Replacements in a nanobody against a PepSY domain-containing protein

Target, a PepSY domain-containing protein from Chloroflexota: MDPKTIKSISAQIYRQFPEMSGIAPKVRARPVPESQRAFKKPAAPTYLLNYQTKAALPEGKSISRWVRVVVDAQGKIIKITTSH

Starting nanobody: QVQLQESGGGLVQAGGSLRLSCAASGNDFSNYRYGWYRQAPGKERELVASIAPGMYPDYADSVKGRFTISRDNAKNTVYLQMNSLKPEDTAVYYCAANKVPISGGIREIDLIFDYWGQGTQVTVSS

Predicted complex (target, then binder):
Amino acid sequence: MDPKTIKSISAQIYRQFPEMSGIAPKVRARPVPESQRAFKKPAAPTYLLNYQTKAALPEGKSISRWVRVVVDAQGKIIKITTSH
Amino acid sequence: QVQLQESGGGLVQAGGSLRLSCAASGNDFSNYRYGWYRQAPGKERELVASIAPGMYPDYADSVKGRFTISRDNAKNTVYLQMNSLKPEDTAVYYCAANKVPISGGIREIDLIFDYWGQGTQVTVSS
């Protein structure tokens, strides 16, 4: 995936989730699961961007925070999944 | 299931204001993502504004500072306040929605809308 596209996606994610600012995502291509959705056209590849950090909790504890972003081949965000 | 009905469209002079309303019928109003799309003649439909649980409202660059999306959970209604209207804002405006499930502390926000209204015409004259 083009670095300019990753930067554009990341800017949108940092605006919505400021705790992810400056975190580079782990990026991978994935096939569309054929058994879970009907398609009207041949499926184009999608990409998964995973942003992860740790948030501090009281008494020295921490919790993993993550945002996972599915984008289409043009870099348009189609799904966001977050830890709560 | 959700059914959506837009209202508040009409003719207004440039510089004027309109407020669009989207009445949502069905249950679980607060756990849906809502958006406003518009489509001008001969142009592609574009997302104007959206609002989702746990996220800030989002706007197209062309409307930032002029339009405001909001929701009223007591009335099961989503609004688009449109100020400083321009002739280029002339379009059919559609309300759209999709459910945002939450399970095990995980929120899944699909950015593809499942439910659509019939649309309301907004015409801005110079």

Numbering runs sequentially along each chain, without an antibody scheme. The site on the target comprises helix residues Arg15 and Gln16, strand residues Trp66 and Ile78 through Ser83, and loop residues Phe17, Ile77 and His84. The binder's CDR2 meets the helix, while its CDR3 runs alongside the strand, pairing backbone to backbone. All structures and changes in binding here are computed, and none is measured. Each trial is made on, and compared with, the template: the best design so far, initially the starting nanobody.

Trial 1 replaces binder Tyr56 to Gln and Gly105 to Asn. Tyr56 rests against target Gln16 and makes a backbone hydrogen bond to it, and Gly105 pairs its backbone with target His84. Introducing the two is predicted to lower binding sharply. The variant has no reliable pose, so its contacts are unknown. Losing an aromatic face at the helix or adding a side chain beside His84 could be responsible.

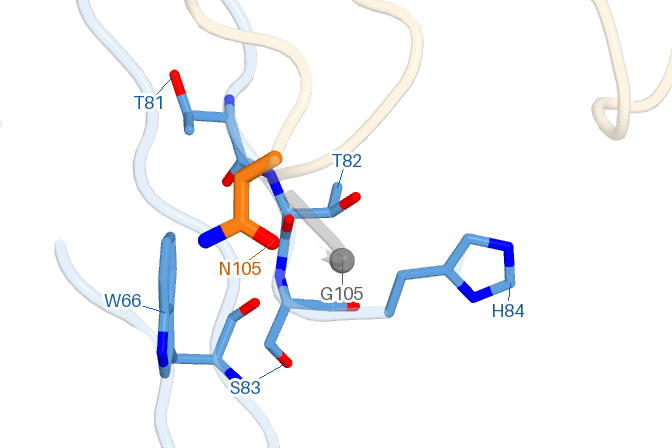
Gly105 to Asn on the template's pose near target Thr82 and His84, with the old side chain gray, the new one orange and target residues blue. Only one of the repeated predictions is pictured each time, with dashes for its possible hydrogen bonds; the description keeps to bonds found in a majority of the models.

Trial 2 makes two CDR3 replacements, Gly105 to Thr and Arg107 to Ile. The old residues pair their backbones with target His84 and Thr82, respectively. The combination appears to impair predicted binding severely, and the complex cannot be modelled with confidence. Both new side chains branch close to the backbone. That usually suits a strand, but may crowd this one.

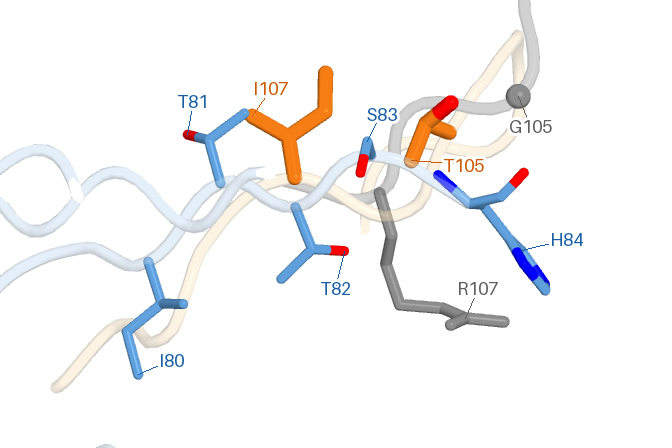
Arg107 to Ile and Gly105 to Thr on the template's pose, beside target Ile80 through His84.

In trial 3 the binder receives Gly105 to Pro, at the His84 pairing, and Ile106 to His, where isoleucine lies against target Trp66. The computed outcome for binding is a decline. No dependable placement emerges. Proline restricts the backbone, and histidine offers the tryptophan a more polar partner, so either could be costly.

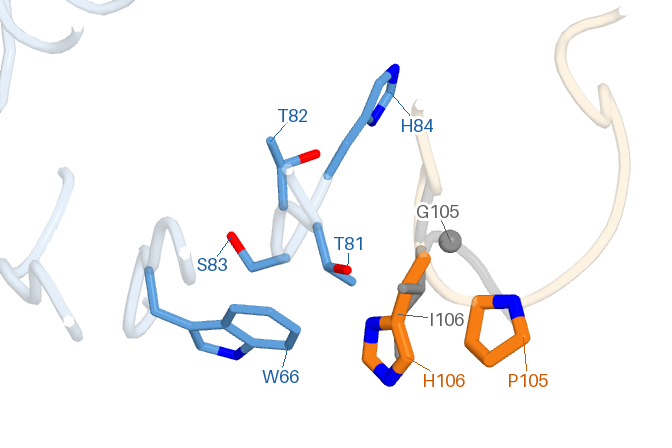
Ile106 to His and Gly105 to Pro, with target Trp66 and Thr81 through His84.

Trial 4 is Ile109 to Pro. This CDR3 isoleucine touches target Ile80 and also hydrogen-bonds with it through the backbone. The sequence containing proline is predicted to bind far more loosely. Its pose is uncertain, but the chemistry suggests a cause: proline has no amide hydrogen to donate and fits poorly within a paired strand.

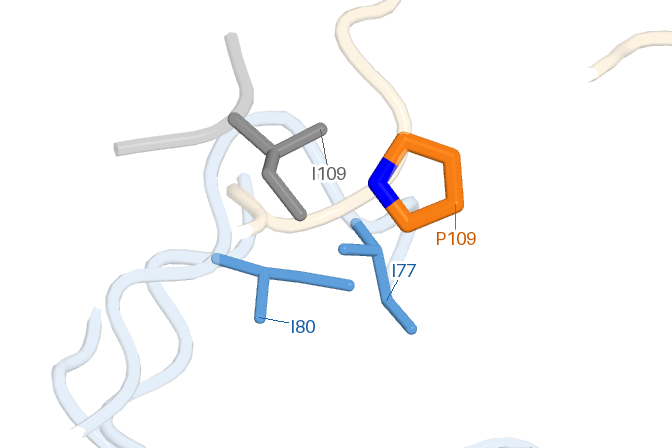
Ile109 to Pro on the template's pose, near target Ile77 and Ile80.

Trial 5 combines Gly105 to Pro with Arg107 to Lys, at the backbone links to target His84 and Thr82. These replacements in the binder greatly weaken modelled binding, leaving no trustworthy complex. Lysine keeps the positive charge, which makes proline the more obvious suspect, although the two effects are not separated.

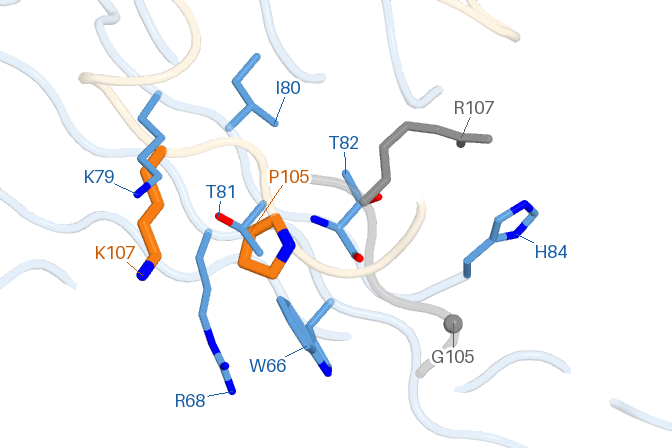
Arg107 to Lys and Gly105 to Pro on the template's pose, with target Trp66, Arg68, Thr82 and His84.

Trial 6 tests Gly105 to Ser and Leu111 to Met. Gly105 pairs with target His84, while Leu111 nestles against target Ile77 and Ile78 and bonds to the backbone of Ile78. The pair is annotated as reducing predicted affinity. Again the pose is unresolved. Serine may limit the loop's shape, or flexible methionine may fit the isoleucines less snugly.

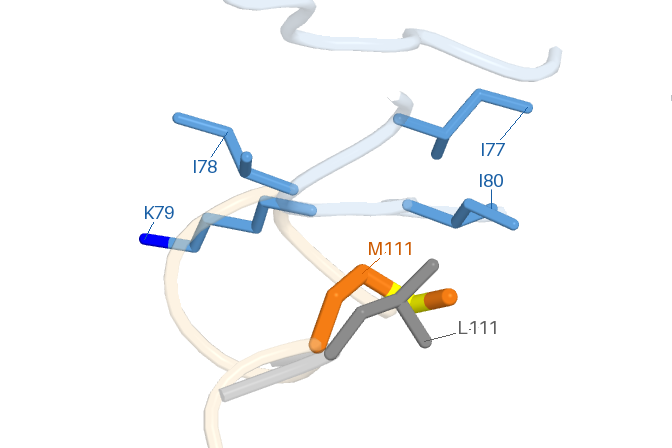
Leu111 to Met on the template's pose, beside target Ile77 through Ile80.

Trial 7 is Ser103 to Thr, at a CDR3 position with no persistent target contact. Introducing threonine is expected to leave binding about the same. It finds no lasting contact either, so the extra methyl group probably has nothing to engage. The template keeps serine.

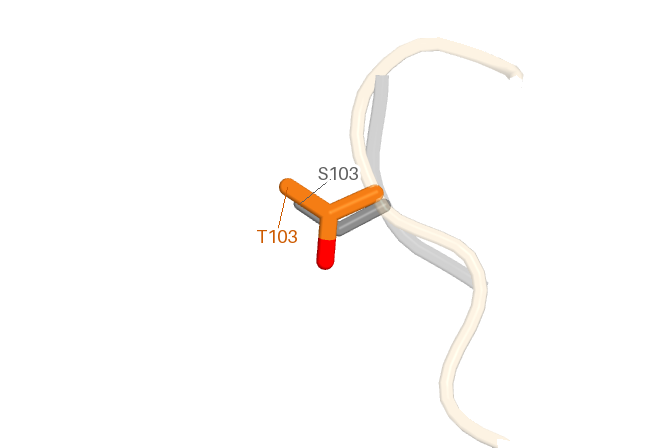
Ser103 to Thr, with no target residue near enough to draw.

Trial 8 takes Gly105 to Thr alone, at the backbone link to target His84. It appears to impair predicted binding heavily, with no credible pose. This replacement is therefore damaging by itself and could account for trial 2. In this loop, position 105 may need a conformation or a clearance that threonine does not allow.

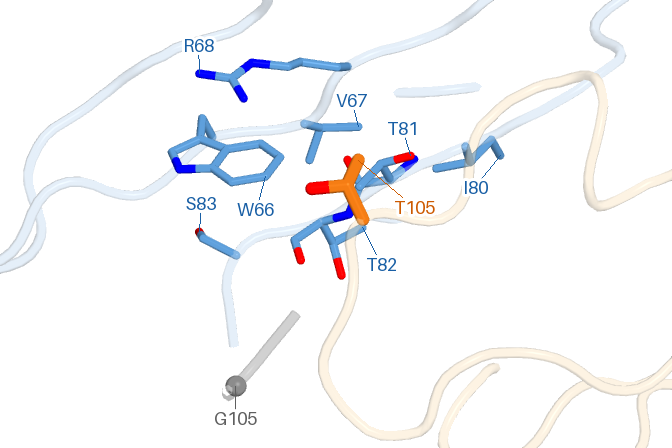
Gly105 to Thr on the template's pose, with target Trp66 through Arg68 and Ile80 through Ser83.

Trial 9 makes a single change to the binder, Gly105 to Glu, again opposite target His84. The modelled outcome is a steep decline in binding. No contacts can be assigned. Glutamate lacks threonine's branch next to the backbone, so that branching cannot be the whole difficulty.

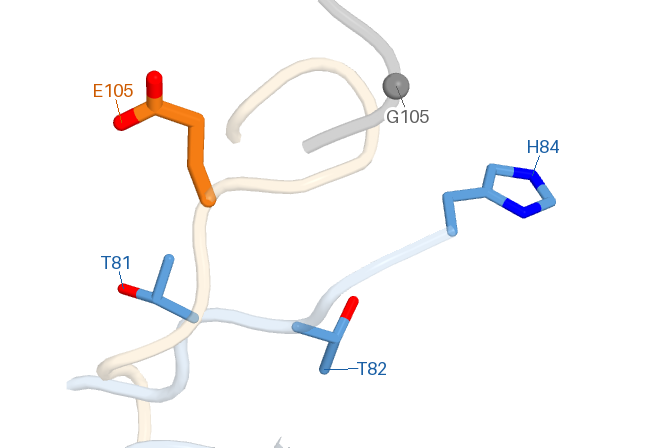
Gly105 to Glu on the template's pose, near target Thr81, Thr82 and His84.

Trial 10 is Arg107 to Asp, reversing the charge of the residue whose backbone pairs with target Thr82. The sequence containing aspartate is predicted to bind much more loosely, and its position on the target is in doubt. A backbone contact does not directly explain this sensitivity. Aspartate is a poor strand former, however, and may unsettle the pairing.

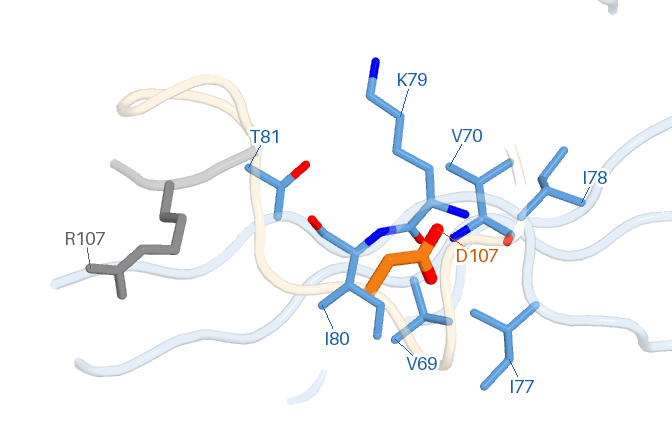
Arg107 to Asp on the template's pose, with target Val69, Val70 and Ile77 through Thr81.

Trial 11 brings together Met55 to Arg, Glu108 to Gln and Ile112 to Leu. Met55 leans on target Gln16, Glu108 lies against target Lys79 and forms a salt bridge with it, and Ile112 has no regular partner. Together they weaken computed binding drastically, and no firm pose results. The set removes a negative charge and adds a positive one at a site bearing Arg15 and Lys79. That is a plausible penalty, though no single replacement can be blamed.

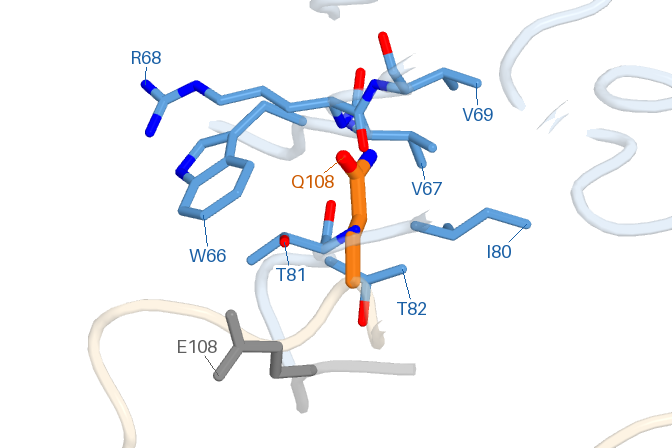
Glu108 to Gln on the template's pose, with target Trp66, Arg68 and Ile80 through Thr82.

Trial 12 is Gly105 to Leu, at the residue paired with target His84. The annotation is a large reduction in predicted affinity, without a reliable complex. Polar, charged and hydrophobic side chains now all fare badly here as single replacements, which points to size or backbone geometry more than polarity.

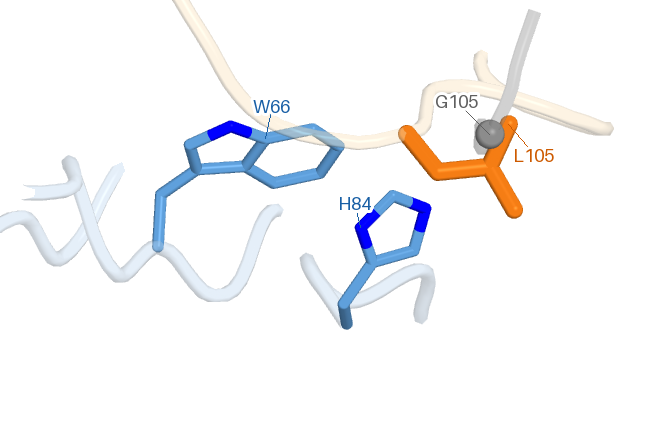
Gly105 to Leu, with target Trp66 and His84.

Trial 13 is Asp58 to Arg in CDR2, where aspartate forms a salt bridge with target Arg15. Introducing arginine is predicted to lower binding greatly. The pose is uncertain, but exchanging an attractive pair for two neighboring positive charges is a likely cause.

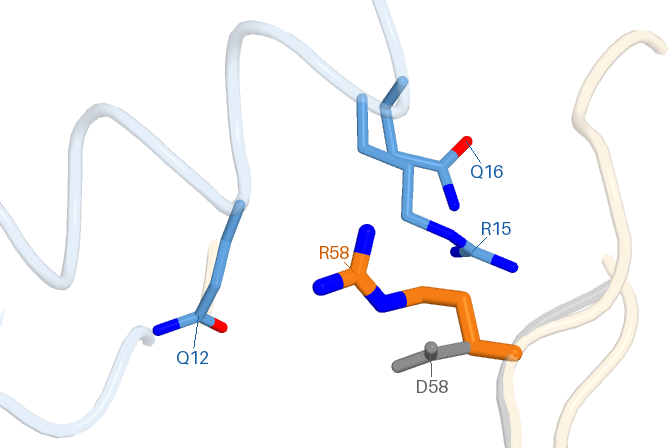
Asp58 to Arg on the template's pose, near target Gln12, Arg15 and Gln16.

Trial 14 combines Gly104 to Pro, Gly105 to Ser and Ile112 to Arg. Of the old residues, only Gly105 holds a steady contact, its backbone pairing with target His84. The set appears to improve predicted binding and becomes the template. Ser105 keeps the pairing, Pro104 grazes His84, Arg112 brushes target Ile78, and binder Leu111 gains contact with target Ile80. Position 105 thus accepts a small side chain in this setting, although serine is also part of the decline in trial 6. Proline may preshape the loop to accommodate it, but none of the three is tested alone.

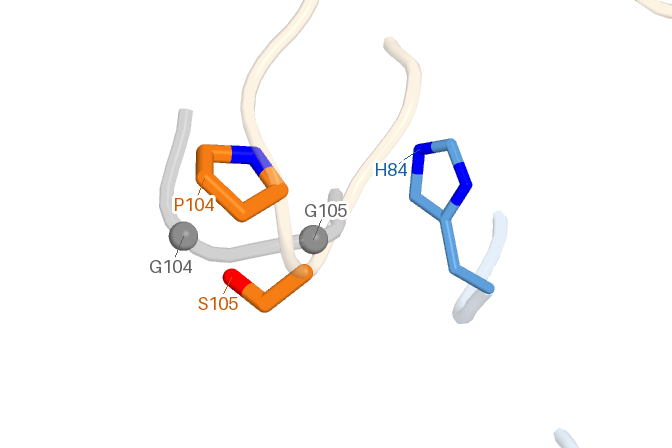
Gly105 to Ser and Gly104 to Pro, beside target His84.

Trial 15 changes binder Leu111 to Phe. Leucine now touches target Ile77, Ile78, Lys79 and Ile80, and pairs its backbone with Ile78. The computed outcome is essentially no change in binding. Phenylalanine keeps the backbone bond and all three isoleucines but loses Lys79, suggesting that this hydrophobic patch takes either side chain. The template stays as it is.

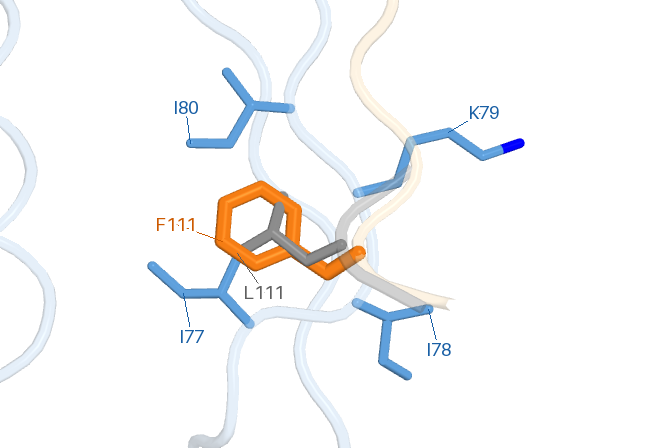
Leu111 to Phe, against target Ile77 through Ile80.

Trial 16 pairs Pro101 to Arg with Leu111 to Phe. Pro101 has no sustained target contact, and Leu111 covers the same stretch from Ile77 to Ile80. The sequence containing both is predicted to bind far more tightly and becomes the template. Phe111 makes the same contacts as in trial 15, and Arg101 makes no steady ones. Elsewhere, binder Ile106 gains target Thr81, binder Met55 loses target Phe17, and binder Lys64 no longer sits near the like charge of target Arg15. Since phenylalanine alone is neutral, the gain seems to require Arg101, by itself or together with Phe111. The effect is presumably indirect, perhaps because removing proline lets CDR3 settle differently.

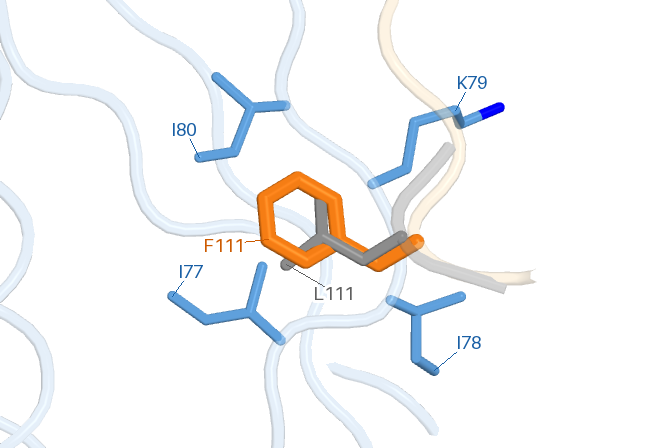
Leu111 to Phe, with target Ile77, Ile78, Lys79 and Ile80.

Trial 17 is Asp58 to Glu. In the current template this aspartate only skims target Gln16. The replacement in the binder leaves modelled binding much as it is. Glutamate reaches target Arg15 for a salt bridge and hydrogen-bonds to Gln16, while binder Met55 picks up target Ile80. The added contacts bring no clear benefit, possibly because ordering a longer side chain and displacing water offset them. Asp58 is retained.

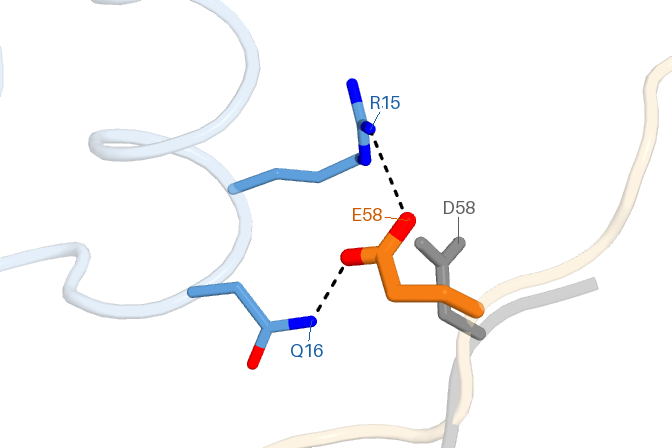
Asp58 to Glu, beside target Arg15 and Gln16.

Trial 18 is Ser103 to Thr, where serine now makes a backbone hydrogen bond to target His84. The annotation is an increase in predicted affinity, and this variant becomes the template. Thr103 keeps that bond, while binder Glu108 gains contact with target Thr81 and gives up its salt bridge to Lys79. The same replacement is neutral in trial 7, when position 103 has no stable contact. Threonine may steady the loop now that it engages the target, though the contacts do not establish this.

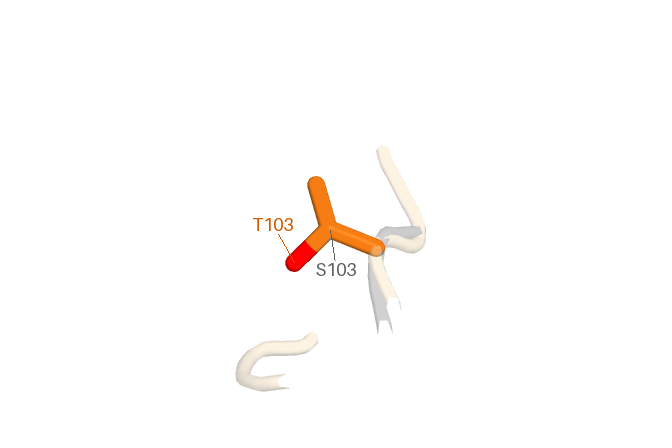
Ser103 to Thr, with no target residue drawn.

The design from trial 18 is the best overall, with a confidently modelled interface and much better predicted binding than the start. It carries Arg101, Thr103, Pro104, Ser105, Phe111 and Arg112, all in CDR3.

Final nanobody: QVQLQESGGGLVQAGGSLRLSCAASGNDFSNYRYGWYRQAPGKERELVASIAPGMYPDYADSVKGRFTISRDNAKNTVYLQMNSLKPEDTAVYYCAANKVRITPSIREIDFRFDYWGQGTQVTVSS

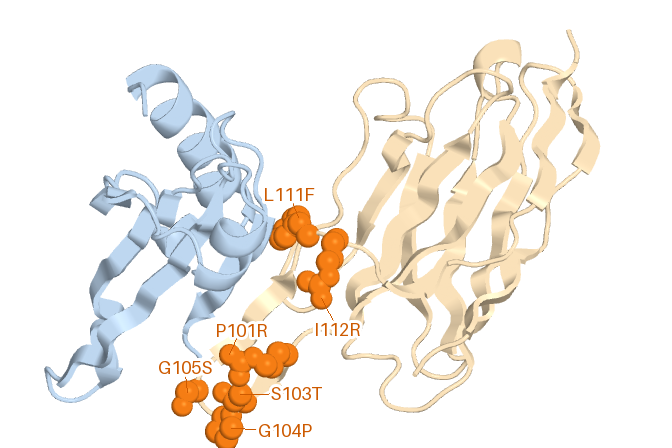
The final complex, with the target pale blue, the binder pale orange and side chains that differ from the start as orange spheres.

The predictions favor a CDR3 that pairs along the target's strand, with binder positions 105, 107, 109 and 111 bonded to the backbones of His84, Thr82, Ile80 and Ile78. They support keeping Arg107 and Ile109, and avoiding aspartate at 107 and proline at 109. Position 105 suits glycine, or serine in the company of Pro104 and Arg112, and every larger residue tried there comes with a decline. Hydrophobic side chains flank the pairing, with Ile106 against target Trp66 and leucine or phenylalanine at 111 against the target's isoleucines.

At the helix, the models keep binder Met55 and Tyr56 against Gln16. Near the target's positive charges they favor acidic residues: aspartate or glutamate at 58, where arginine should be avoided, and Glu108 and Asp110 beside Lys79, with Asp110 supplying the final salt bridge. The shape of the loop also seems to matter, since the predicted gains all include replacements at positions 101 to 104, whose side chains hardly engage the target.